Interviewer: What surface does this nanobody cover?

Designer: A patch of helices, strands and loops on the ImmA/IrrE family metallo-endopeptidase from an Aerophobetes bacterium. Every structure and outcome here is computed, not measured.

Interviewer: The target sequence is: MNLKDLDAILKKVTSRFRIVYIDFNCPEFAPYRKRKIGGIVRFDERAIYFHRGLSEKEEKLTWLHEILSIYYYEEGILRHDDEIEKEARKLYDQLEVRSILKKYIDNLT

The starting nanobody is: QVQLVESGGGVVQPGRSLRLSCAASGSTSSIYIMGWYRQAPGKQRELVASINVELGNANYADSVKGRFTISRDNSKNTMYLQMNSLKPEDTAVYYCYAVRFADGYVLGFGIDIYWGQGTQVTVSS

Numbering runs sequentially along each chain, not by an antibody scheme. Each trial modifies the reference, the best nanobody so far. The first is F to M at position 101, in CDR3, where phenylalanine rests against target F43 and Y73. What happens?

Designer: It is predicted to be neutral, so the reference stays. Methionine, also hydrophobic, touches the same pair.

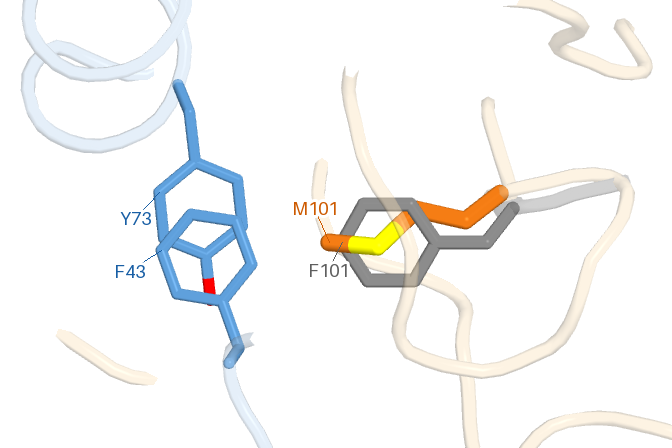
F to M at position 101, old side chain gray and new orange, with target F43 and Y73 in blue. The close-ups each come from a single predicted structure, whose polar contacts are dashed; the discussion ignores those that don't recur across predictions.

Interviewer: What about Y to L at position 32 and I to L at 33, in CDR1, with N to L at 57, in CDR2? The originals respectively touch target Y73, cover target G76 to L78, and hydrogen-bond to target E74's backbone.

Designer: The modelled interaction gets much weaker, with no reliable placement. Leucine cannot supply asparagine's hydrogen bond, but any of the three could be responsible.

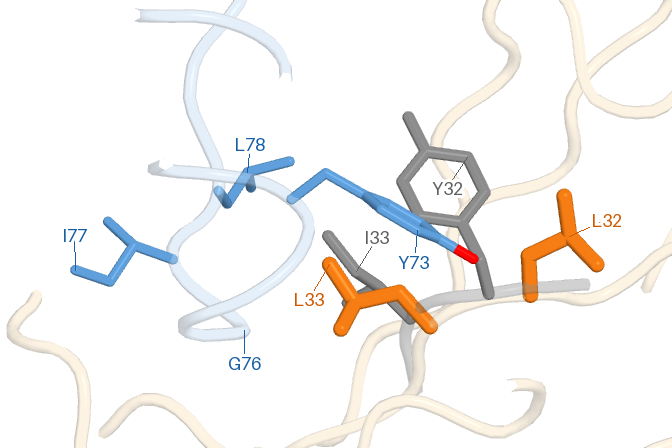
Y to L at position 32 and I to L at 33, near target Y73 and I77.

Interviewer: And N to D at position 59? This CDR2 asparagine hydrogen-bonds to target E75's backbone.

Designer: That is predicted to be deleterious, and the pose becomes uncertain. Aspartate probably suffers from lacking a hydrogen-bond donor and bringing negative charge near a glutamate.

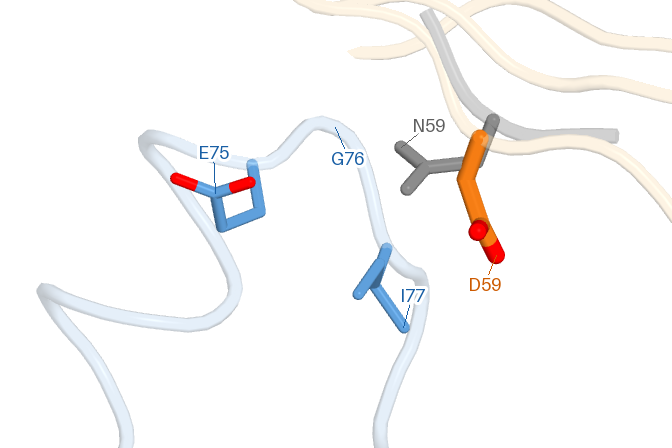
N to D at position 59, beside target E75 to I77.

Interviewer: I to F at position 111, where CDR3 grazes target L78?

Designer: The prediction is neutral, and isoleucine stays. The ring lies against target L78 and H80, so extra packing alone seems insufficient here.

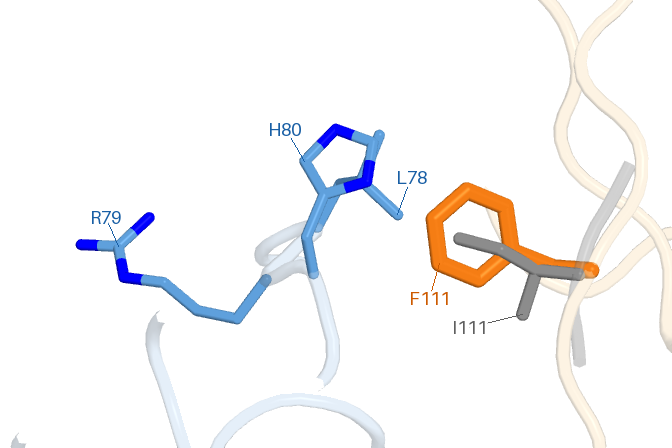
I to F at position 111, beside target L78 to H80.

Interviewer: N to I at position 52, a CDR2 residue hydrogen-bonded to target Y73's backbone?

Designer: It is predicted to be strongly deleterious, leaving no dependable pose. A branched, nonpolar side chain probably fits poorly against that polar backbone.

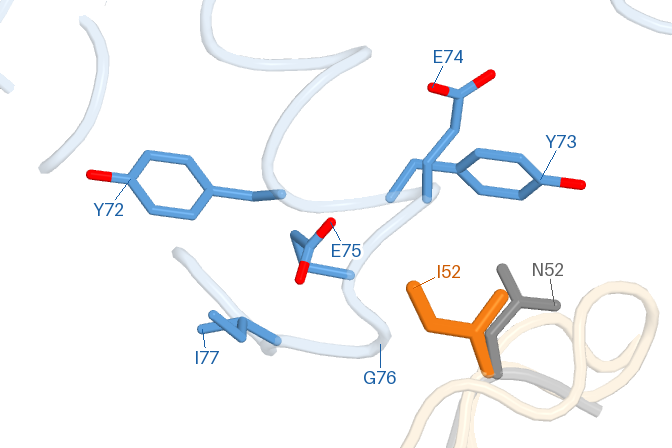
N to I at position 52, overlaid on the earlier pose, near target Y72 to I77.

Interviewer: Suppose that asparagine changes differently, N to S at position 52, alongside F to V at 109, where CDR3 contacts target Y32 and R35.

Designer: The modelled interaction gets stronger, making this the reference. Serine brushes target Y73 to G76, while valine touches target Y32 and I37 and bonds through its backbone to target R35. Binder E54 and L107 gain contacts with target Y73. Smaller residues may let the loops settle, though neither substitution is isolated.

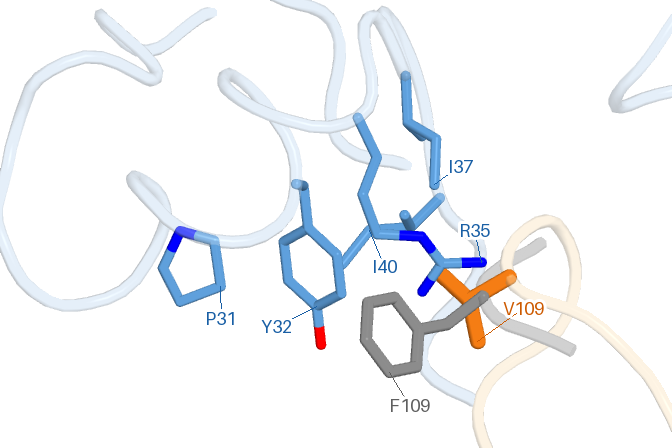
F to V at position 109, near target Y32, R35 and I37.

Interviewer: In CDR3, what about Y to N at position 97 and Y to D at 105? The former touches target L78, and the latter pairs backbones with target F43.

Designer: Together they are predicted to be deleterious. The backbone pairing survives, but position 97 loses steady contact. Lost aromatic packing may contribute.

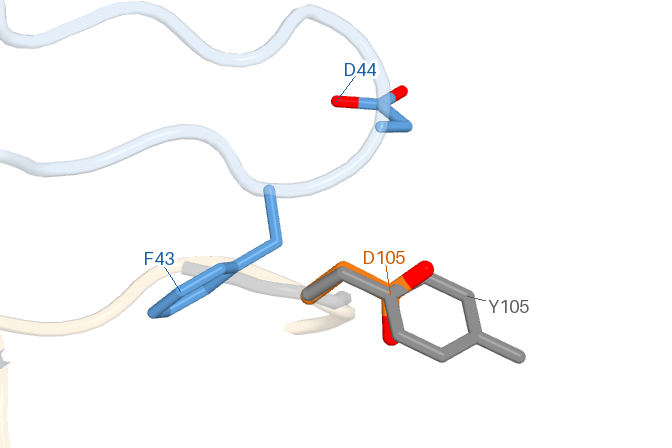
Y to D at position 105, beside target F43 and D44.

Interviewer: Now Y to F at position 32, E to N at 54 and V to A at 99. The first two contact target Y73, and the valine meets target L78.

Designer: The modelled interaction weakens. Both replacements beside target Y73 still engage it, although binder L107 lets go, and alanine hardly reaches target L78. Thinner packing is a plausible cause.

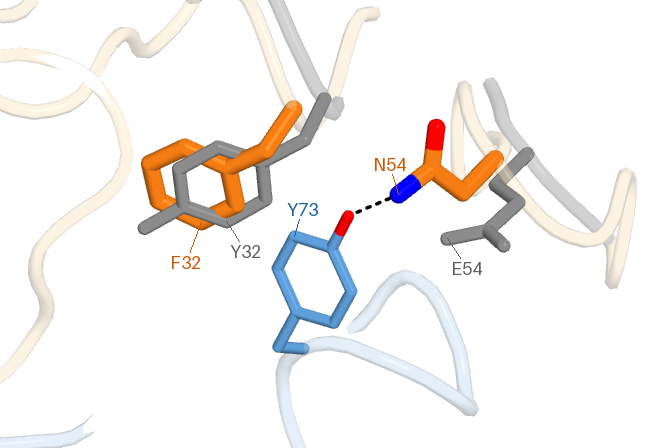
Y to F at position 32 and E to N at 54, beside target Y73.

Interviewer: How about I to H at position 111? Isoleucine only skims target L78 to H80.

Designer: This is predicted to be beneficial and joins the reference. Histidine lies against target L78 and H80, as phenylalanine does, but also hydrogen-bonds to H80. That bond may be the difference, although the two trials start from different references.

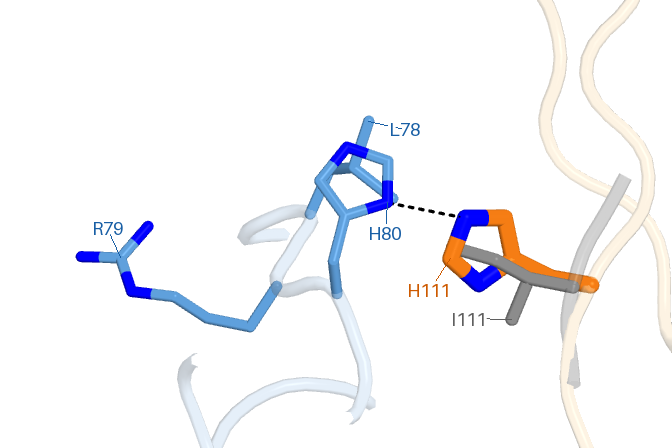
I to H at position 111, beside target L78 to H80.

Interviewer: F to L at position 101, with V to I at 109? Phenylalanine spans target F43 and Y73, and valine contacts target Y32, R35 and I37.

Designer: A much weaker modelled interaction results. Leucine misses target F43, isoleucine misses target I37, and binder D103 loses its bond to target Y32. Shape apparently matters beyond hydrophobicity.

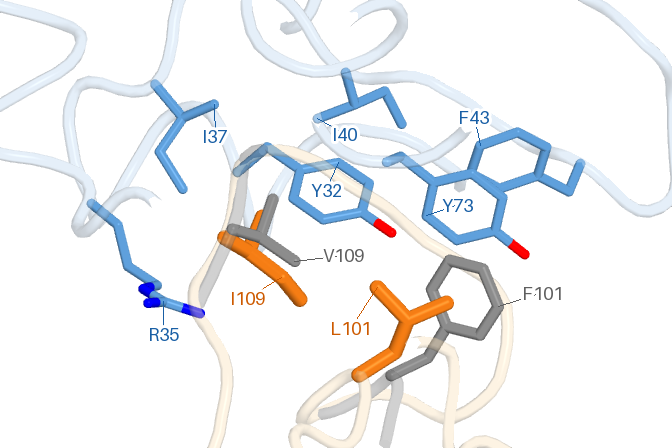
F to L at position 101 and V to I at 109, near target Y32, I37, F43 and Y73.

Interviewer: L to T at position 107? This CDR3 leucine pairs backbones with target V41 and nestles among target F43, S69, I70 and Y73.

Designer: The substitution is predicted to be deleterious. Threonine adds hydrogen bonds to target V41 and E66 but loses target I70 and Y73. The polar gains apparently cannot repay the lost hydrophobic contact.

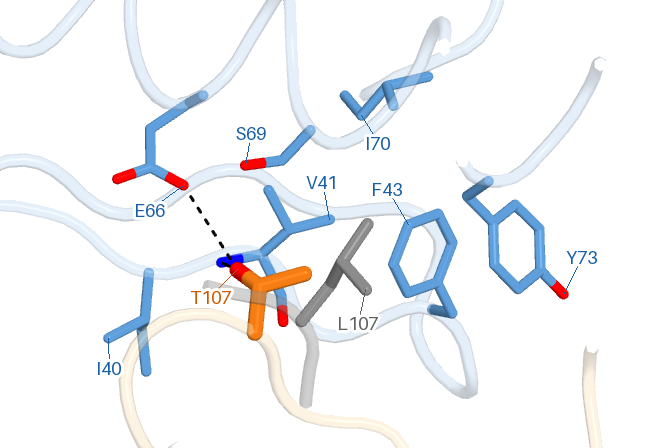
L to T at position 107, among target V41, F43, E66 and Y73.

Interviewer: Take I to Y at position 33, G to T at 108 and V to L at 109. Isoleucine covers target G76 and I77, glycine skims target H65, E66, S69 and D81, and valine sits against target Y32 and I37.

Designer: The modelled interaction gets far weaker, without a trustworthy pose. All three residues grow, so crowding is possible, but no contacts are available to confirm it.

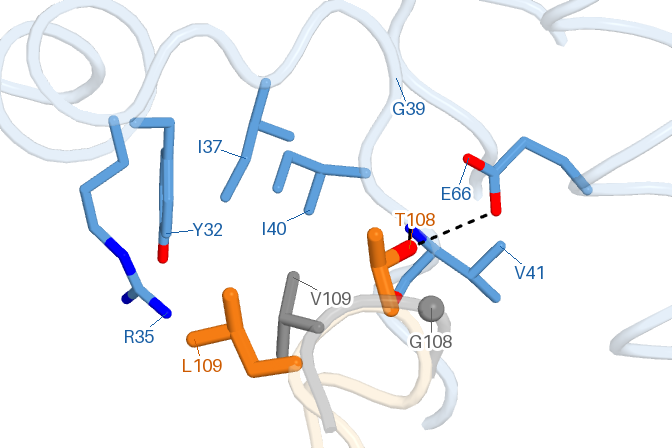
G to T at position 108 and V to L at 109, near target Y32, I37 and E66.

Interviewer: Y to E at position 32, with D to Y at 103? The binder's tyrosine touches target Y73, and its aspartate hydrogen-bonds to the target's own Y32.

Designer: The pair is predicted to be strongly deleterious, and placement is unresolved. Losing either the ring contact or the aspartate's bond could matter.

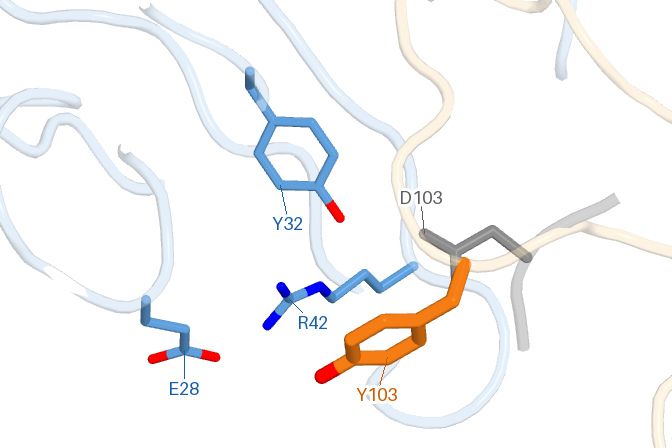
D to Y at position 103, near target E28, Y32 and R42.

Interviewer: What of D to E at position 103, L to I at 107 and G to R at 108? Aspartate bonds to target Y32, leucine lies between target V41 and Y73, and glycine scarcely reaches target E66 and D81.

Designer: The modelled interaction strengthens, and all three enter the reference. Arginine forms salt bridges with target E66 and D81, hydrogen-bonds to target H65 and G39, and lies along target I37 and I40. Glutamate merely grazes target R35, and isoleucine keeps only target F43 and Y73. Charge pairing plausibly outweighs those losses, but no variant isolates the arginine.

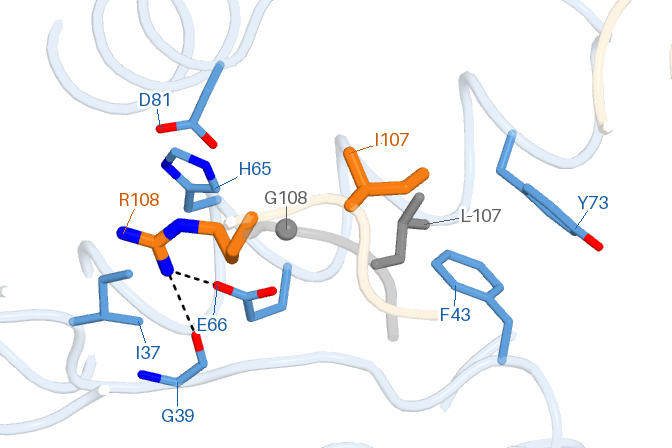
L to I at position 107 and G to R at 108, among target F43, H65, E66 and D81.

Interviewer: L to R at position 55, in CDR2, with Y to L at 105? The originals lean on target E74 and D44, respectively.

Designer: That combination is predicted to be highly deleterious. Both contacts persist, but the new arginine approaches target R16, suggesting repulsion. Binder R108 also loses target G39 and I40.

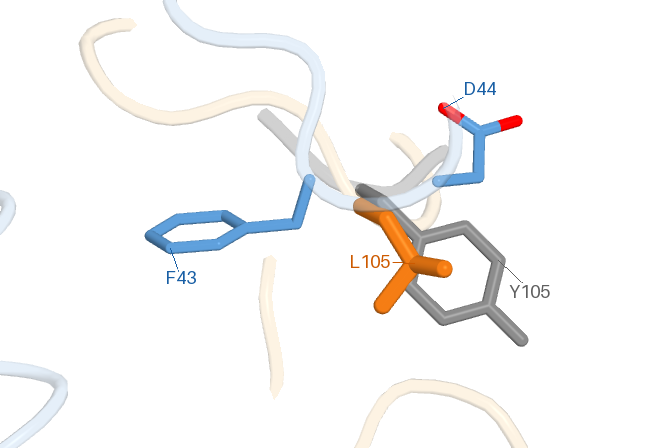
Y to L at position 105, beside target F43 and D44.

Interviewer: I to K at position 33 and H to M at 111? Isoleucine covers target G76 to L78, and histidine bonds to target H80.

Designer: The modelled interaction weakens sharply, with no convincing pose. Charge against a nonpolar stretch, loss of histidine's bond, or both might explain it.

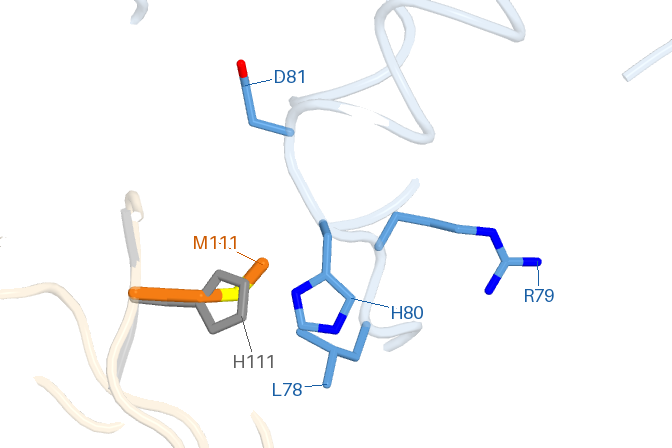
H to M at position 111, overlaid on the earlier pose, beside target L78 to D81.

Interviewer: And S to D at position 52, E to T at 103 and R to I at 108? Serine now bonds to target E74's backbone, glutamate grazes target R35, and arginine bridges target E66 and D81.

Designer: These are predicted to be severely deleterious, leaving the pose uncertain. Likely liabilities are removing the salt bridges and placing aspartate near the acidic target E74 and E75.

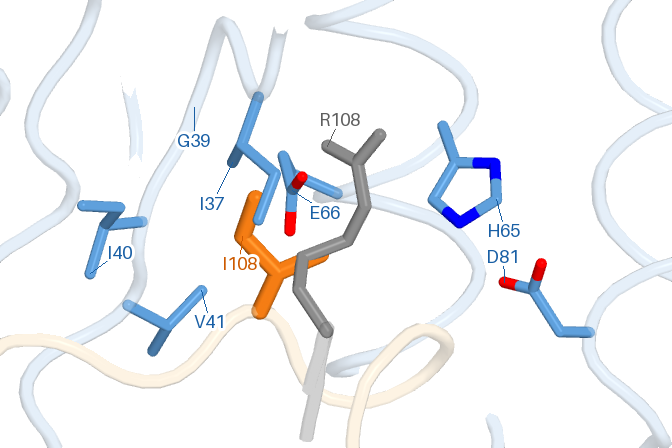
R to I at position 108, near target H65, E66 and D81.

Interviewer: Which design comes out best?

Designer: The one carrying N to S at position 52, D to E at 103, L to I at 107, G to R at 108, F to V at 109 and I to H at 111. Its modelled interaction is far stronger than the starting nanobody's, with a confidently predicted interface.

Its sequence is: QVQLVESGGGVVQPGRSLRLSCAASGSTSSIYIMGWYRQAPGKQRELVASISVELGNANYADSVKGRFTISRDNSKNTMYLQMNSLKPEDTAVYYCYAVRFAEGYVIRVGHDIYWGQGTQVTVSS

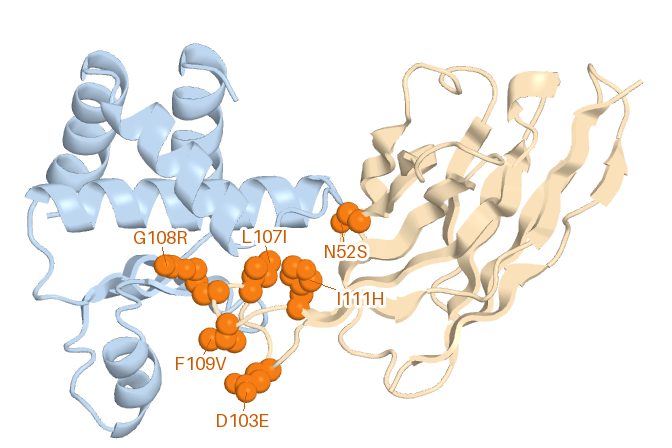
The final complex, target pale blue and binder pale orange, with substituted side chains as orange spheres.

Interviewer: So what does this target want from a binder?

Designer: In CDR3, the predictions favor arginine at 108 facing target E66 and D81, histidine at 111 bonding to target H80, and sizeable hydrophobic residues at 101 and 107 against target F43 and Y73. Position 105 supplies backbone pairing, and compact valine suits 109. Along target Y73 to L78, they favor tyrosine at 32, isoleucine at 33, and small, uncharged hydrogen-bonding residues at 50, 52, 57 and 59.

They disfavor isoleucine at 52, aspartate at 59 and threonine at 107. Charge at 32, 33 or 52 and arginine at 55 also look unfavorable, though these warnings, like the preferences at 108 and 109, rest on combined substitutions.